Client: What is the target, and where does the binder sit?

Consultant: It is a bacterial Tm-1-like ATP-binding domain-containing protein, possibly just one domain of it. A 68-residue minibinder pairs its first strand with a target strand and rests against the neighbouring helices. All structures and outcomes here come from computational prediction, so real binding could differ.

Client: The target sequence is MTSGVPDKYKNRLLYAWNENVTLMRTTPEENEELGRILAEKANQSKGPVAIFLPLQGISELDAPDRDFWWPEADQALFDAIKKNTKSEIPIIELDCNINDPLFARAVTDKLLEFLQNEEK

The starting binder is QILDDDAVVIFPAESDRDDAPGIYIAGRKGVRVYDLDLDNPELEPVPPSPSNAAIFRELERELERYLS

What do the binder edits F11W and S51D do in round one?

Consultant: The predicted effect is neutral, so the starting design remains the running best. On the binder's first strand, Trp11 keeps Phe11's contacts with target Phe52, Ile98, Phe103 and Val107, suggesting room for a larger aromatic ring. Binder loop residue Asp51 lies near the like-charged target Glu60, with no evident net cost.

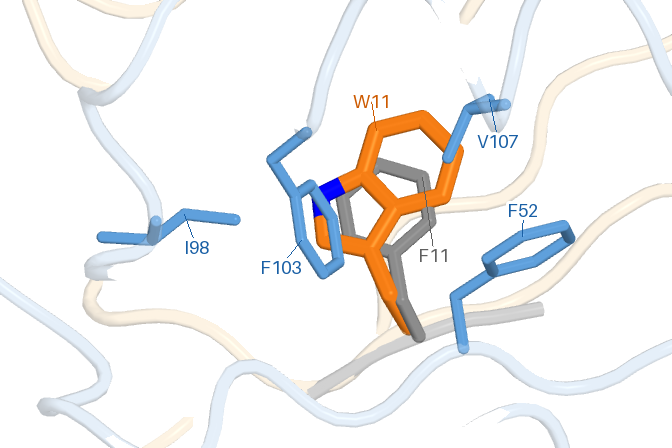
F11W beside target Phe52, Ile98, Phe103 and Val107, with the old side chain gray, the new one orange and target residues blue. Dashes in these pictures mark polar contacts in a single prediction; the text counts only contacts that most of the models share.

Client: Round two tries D6L and V9F. How does it fare?

Consultant: It comes out far behind in the prediction. Binder Val9, on the first strand, nestles among target Phe52, Val107, Lys110, Leu111 and Phe114, whereas Phe9 retains only Phe52. The ring is probably too bulky for that space. Loop position 6 makes little contact as aspartate or leucine, though its share cannot be separated.

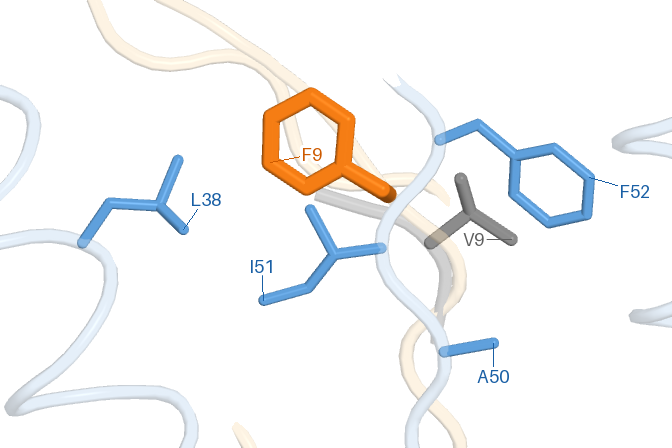
V9F with target Leu38, Ala50, Ile51 and Phe52, the old binder overlaid on the new pose.

Client: What about A7P with I10V?

Consultant: This pair comes out level in the prediction and is not kept. Binder Pro7, just before the first strand, trades a backbone hydrogen bond to target Glu118 for packing against Leu115 and Glu118. Within the strand, Val10 loses Ile10's contacts with target Ala42 and Val49, but keeps Leu38 and the backbone pairing with Ala50 and Phe52. A gain and a loss could be cancelling.

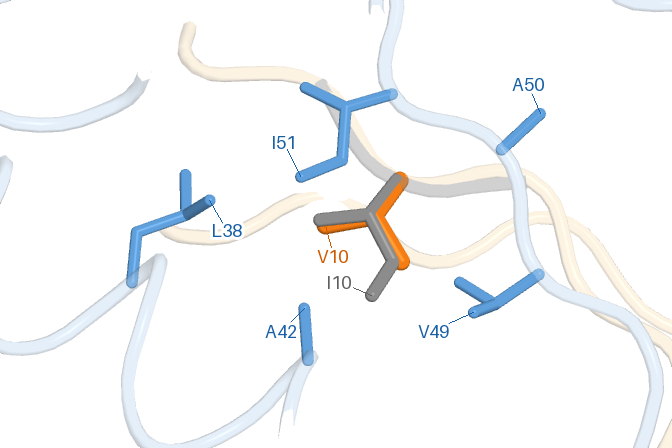
I10V with target Leu38, Ala42, Val49, Ala50 and Ile51.

Client: And A13L with D19E in round four?

Consultant: The predicted effect is strongly negative. Binder Ala13, ending the first strand, touches target Ile98; Leu13 loses that and only grazes Ile58. In the following loop, Glu19 leaves target Met24 for a salt bridge with Lys8 and a hydrogen bond to Tyr9. Those look attractive, so poor accommodation of leucine is a plausible, unproven cause.

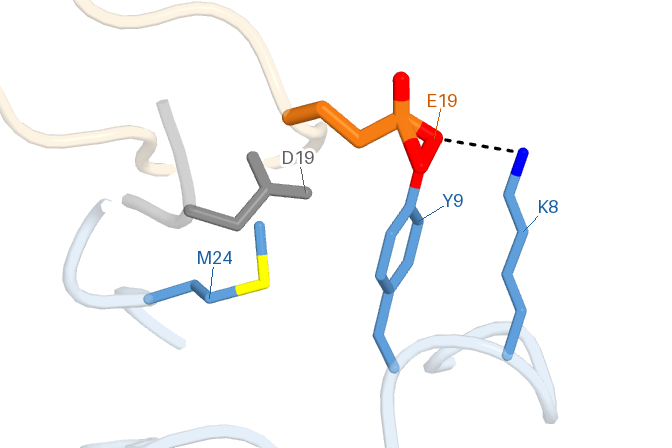
D19E with target Lys8, Tyr9 and Met24, the old binder overlaid on the new pose.

Client: Round five makes E14Q and I23T. What happens?

Consultant: The design falls behind in the prediction. Binder loop residue 14 still bonds to the backbone of target Ile58 and touches Ser59, while second-strand residue 23 still meets Leu38. These contacts do not explain the drop, although polar threonine may suit a leucine neighbour less well.

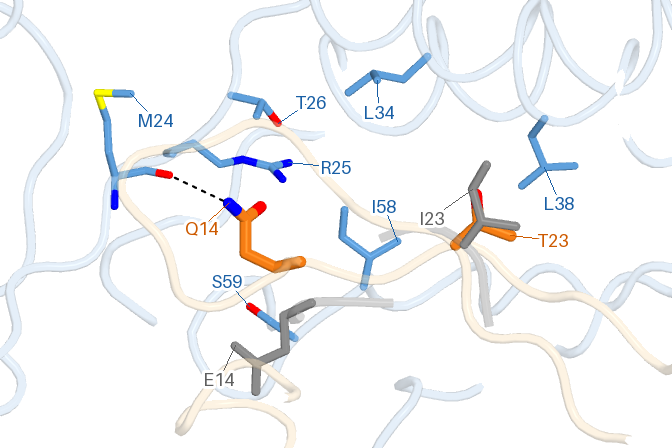
E14Q and I23T with target Met24, Arg25, Thr26, Leu34, Leu38, Ile58 and Ser59.

Client: How do D19L and I55M compare with the running best?

Consultant: They are about even in the prediction, so neither is carried forward. Binder Leu19 adds target Leu23 to the existing Met24 contact. In the binder's helix, Met55 keeps target Asn99 and exchanges Ala104 for Ile98. The extra hydrophobic contact in the loop brings no clear advantage to the pair.

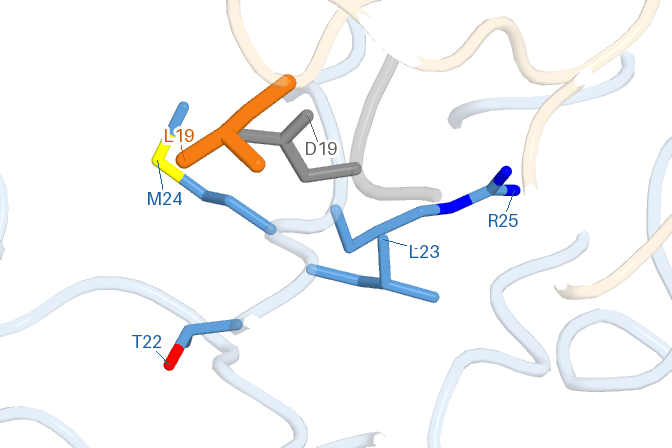
D19L with target Thr22, Leu23, Met24 and Arg25.

Client: What comes of L3Q and I10G in round seven?

Consultant: There is a large negative predicted effect. Near the binder's N-terminus, Gln3 gives up Leu3's packing on target Ala42 and Ser45. Gly10 preserves the strand's backbone bonds but has no side chain to reach target Leu38, Ala42 or Val49. Both remove hydrophobic surface, and glycine's flexibility may also unsettle the strand.

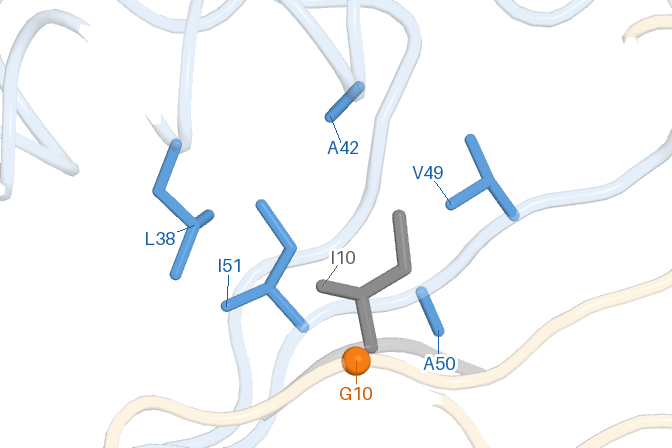
I10G with target Leu38, Ala42, Val49, Ala50 and Ile51.

Client: And I10A together with D39E?

Consultant: That comes out behind in the prediction. Binder Ala10 also keeps the backbone pairing while losing the side-chain packing. Binder loop residue Glu39 gains a salt bridge to target Lys8, where aspartate only skimmed Tyr9. The likely reading is that this charge pair cannot make up for the missing hydrophobic bulk.

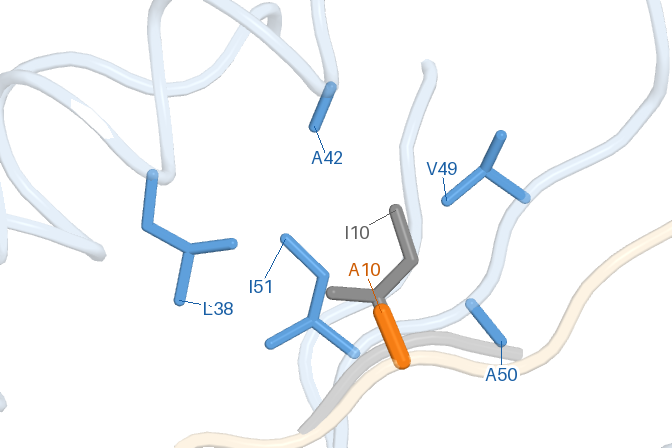
I10A with target Leu38, Ala42, Val49, Ala50 and Ile51.

Client: Round nine brings F11L and R28S. What is the result?

Consultant: The predicted effect is negative. Binder Leu11 holds target Ile98, Phe103 and Val107 but misses Phe52, which both aromatic residues reach. Binder loop residue Ser28 loses Arg28's salt bridge to target Glu118 and most of its contact with Leu115. Either loss could be responsible.

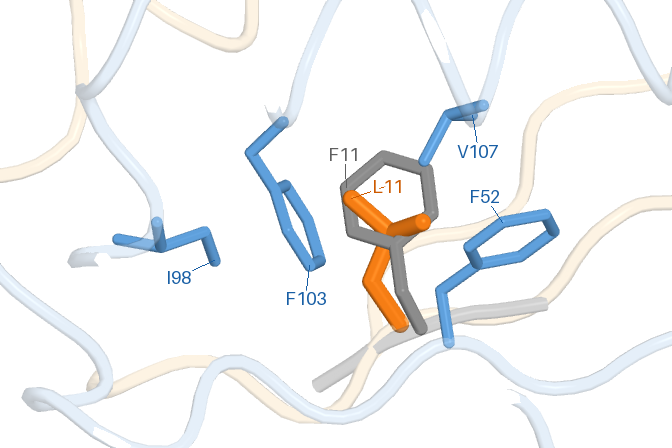
F11L with target Phe52, Ile98, Phe103 and Val107.

Client: What do D18E and D19N do?

Consultant: The prediction is essentially unchanged, and the running best stays. In this binder loop, Glu18 makes only glancing contact near target Leu23, as aspartate did, and Asn19 touches Phe68 instead of Met24. Together with the leucine variant, this suggests position 19 needs no negative charge.

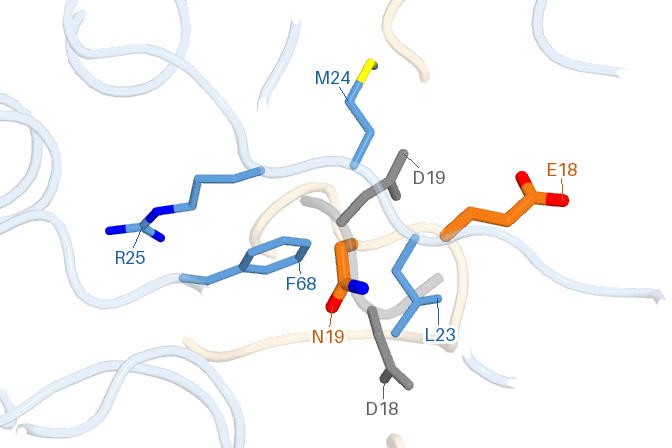
D19N and D18E with target Leu23, Met24, Arg25 and Phe68.

Client: How does round eleven go, with A13P and R28K?

Consultant: In the prediction it lands far behind. The binder shifts: Pro13 meets target Leu34 and Leu77 instead of Ile98, and binder Val8 loses its backbone bond to target Pro48. Lys28 preserves arginine's contacts with target Leu115 and Glu118. That points toward proline, whose ring restricts the backbone. Both designs with a larger residue at 13 fare badly, though each carries another edit.

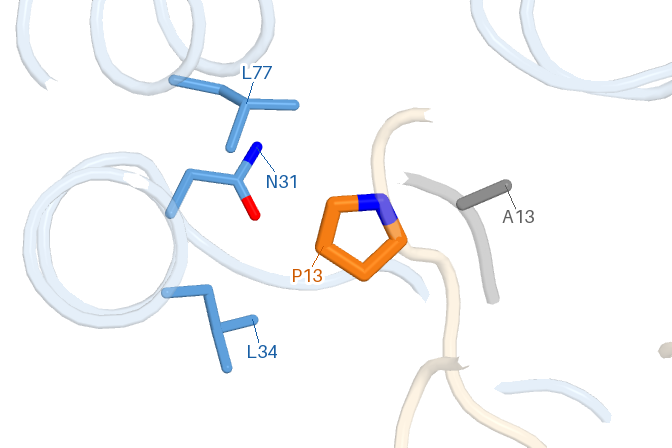
A13P with target Asn31, Leu34 and Leu77, the old binder overlaid on the new pose.

Client: What about I10L and L43Y?

Consultant: Their predicted effect is negative. Binder Leu10 keeps target Ala42, Val49 and the backbone pairing, but swaps Leu38 for Ile51. Binder loop residue Tyr43 largely loses Leu43's contact with target Lys41. Isoleucine and valine branch close to the backbone, which suits strands and may matter at position 10, but the tyrosine could also account for this result.

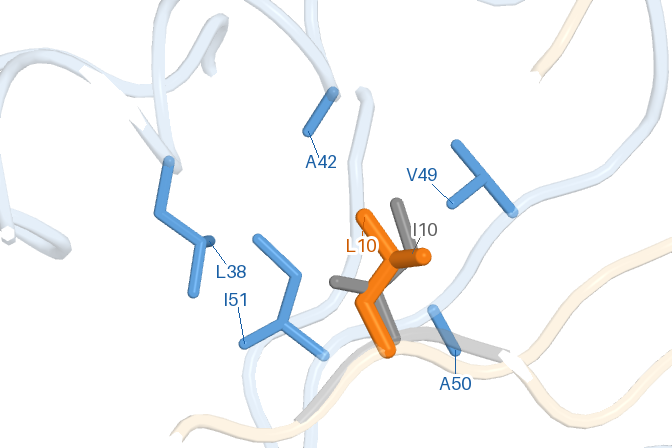
I10L with target Leu38, Ala42, Val49, Ala50 and Ile51.

Client: Round thirteen has P21L and G22N. How does it fare?

Consultant: It comes out ahead in the prediction and becomes the running best. On the binder's second strand, Leu21 keeps Pro21's contacts with target Leu34 and Leu77 but drops Thr26 and Ile58. Position 22 has no consistent target contact before or after. Elsewhere, binder Glu14 gains a hydrogen bond to target Ser59 and packing on Phe68, while binder Ile10 and Pro12 lose target Leu38. Replacing proline and glycine may let the strand settle differently, but neither edit can be credited alone.

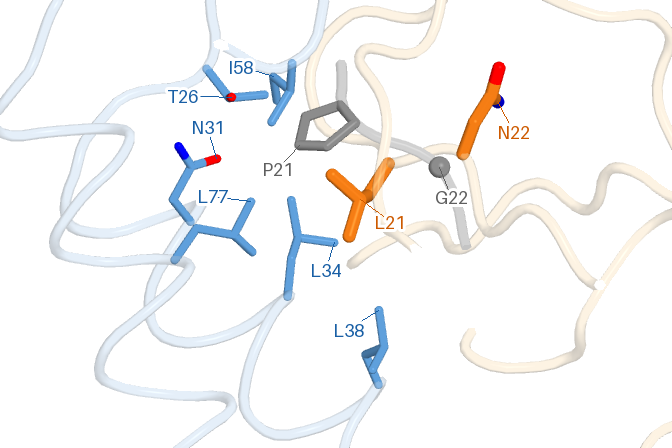
P21L and G22N with target Thr26, Asn31, Leu34, Leu38, Ile58 and Leu77.

Client: What happens when L3Q and I23F are added to that design?

Consultant: The predicted effect is negative. Binder Leu3 now rests on target Lys41 and Ser45, whereas Gln3 only brushes Gln44 and Lys46. Binder Phe23 keeps target Leu38 and adds Lys41. Both designs containing Gln3 lose ground, consistent with a preference for leucine, though the new ring may contribute.

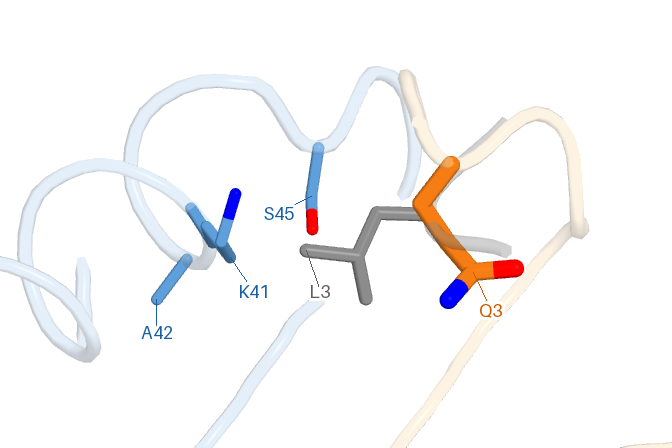
L3Q with target Lys41, Ala42 and Ser45.

Client: And A7P with V8A in round fifteen?

Consultant: The predicted effect is positive, and both edits join the running best. Binder Pro7 again keeps target Pro48 and Phe114 and adds packing on Leu115 and Glu118, giving up the hydrogen bond. Ala8, opening the first strand, loses Val8's contact with target Val49 but stays paired with the backbone of Pro48 and Ala50. Proline may steady the entry to the strand. However, its earlier pairing with I10V was neutral, so the benefit may depend on Ala8, Ile10 or the altered second strand.

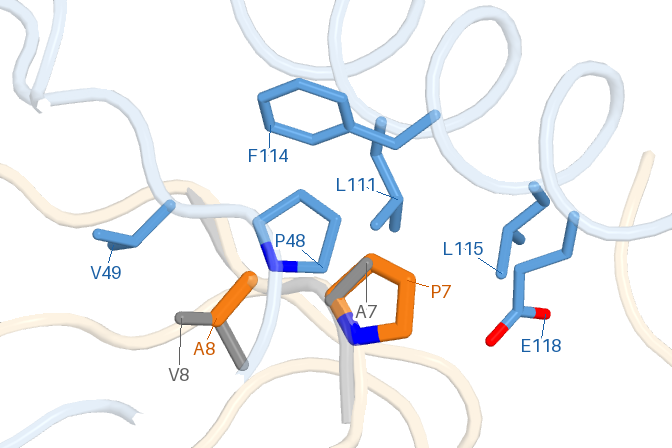
A7P and V8A with target Pro48, Val49, Leu111, Phe114, Leu115 and Glu118.

Client: What is the outcome of D4G and S51E?

Consultant: That design comes out far behind in the prediction. Binder Gly4 keeps Asp4's backbone bond to target Lys46 but loses the one to Gly47. Binder Ser51 is by now well engaged; Glu51 retains target Trp17 and the backbone bond to Glu60, but loses Leu61 and a hydrogen bond to Asn99. Aspartate was tolerated here when the loop made little contact, so charge alone is a doubtful explanation. A longer side chain in a closer fit, or a looser N-terminus, could be the cause.

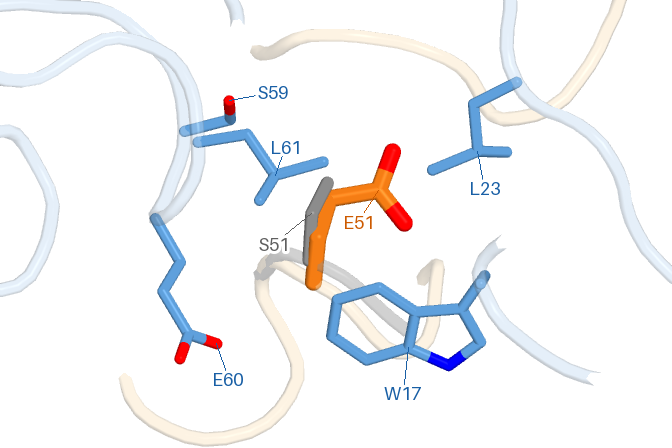
S51E with target Trp17, Leu23, Ser59, Glu60 and Leu61.

Client: Which design is best overall?

Consultant: The one from round fifteen, carrying A7P, V8A, P21L and G22N. It comes out far ahead of the start in the prediction, with a confidently modelled interface. Its sequence is QILDDDPAVIFPAESDRDDALNIYIAGRKGVRVYDLDLDNPELEPVPPSPSNAAIFRELERELERYLS

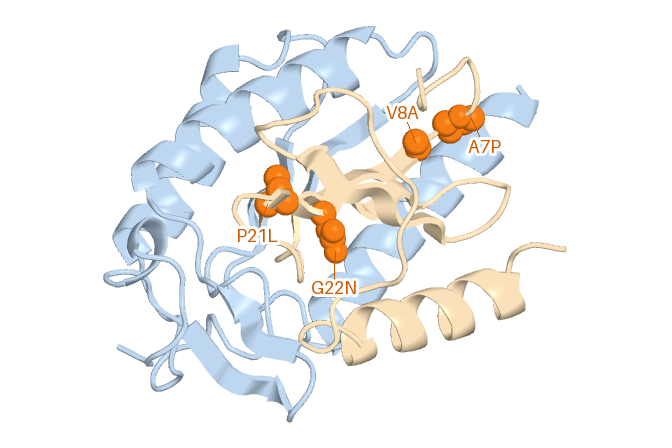
The whole final complex, with the target pale blue, the binder pale orange and side chains that differ from the start as orange spheres.

Client: So what does this target want from a binder?

Consultant: The predictions favor a strand paired with the backbone of target Pro48, Ala50 and Phe52, with well-fitted hydrophobic side chains on both faces. On the binder, that means compact valine at 9, isoleucine or perhaps valine at 10, an aromatic ring at 11 and small alanine at 13. Pro7 with Ala8, and Leu21 with Asn22, are favored as pairs.

Around that core, the predictions support keeping binder Leu3, Asp4, Ile23 and Ser51, plus a positive residue at 28 facing target Glu118. Binder positions 18 and 19 seem more forgiving. They argue against bulk at 9, leucine or proline at 13, and shrinking 10 to alanine or glycine, with the caution that every edit was judged alongside another. Added salt bridges at the edge do not appear to compensate for lost packing along the central strand.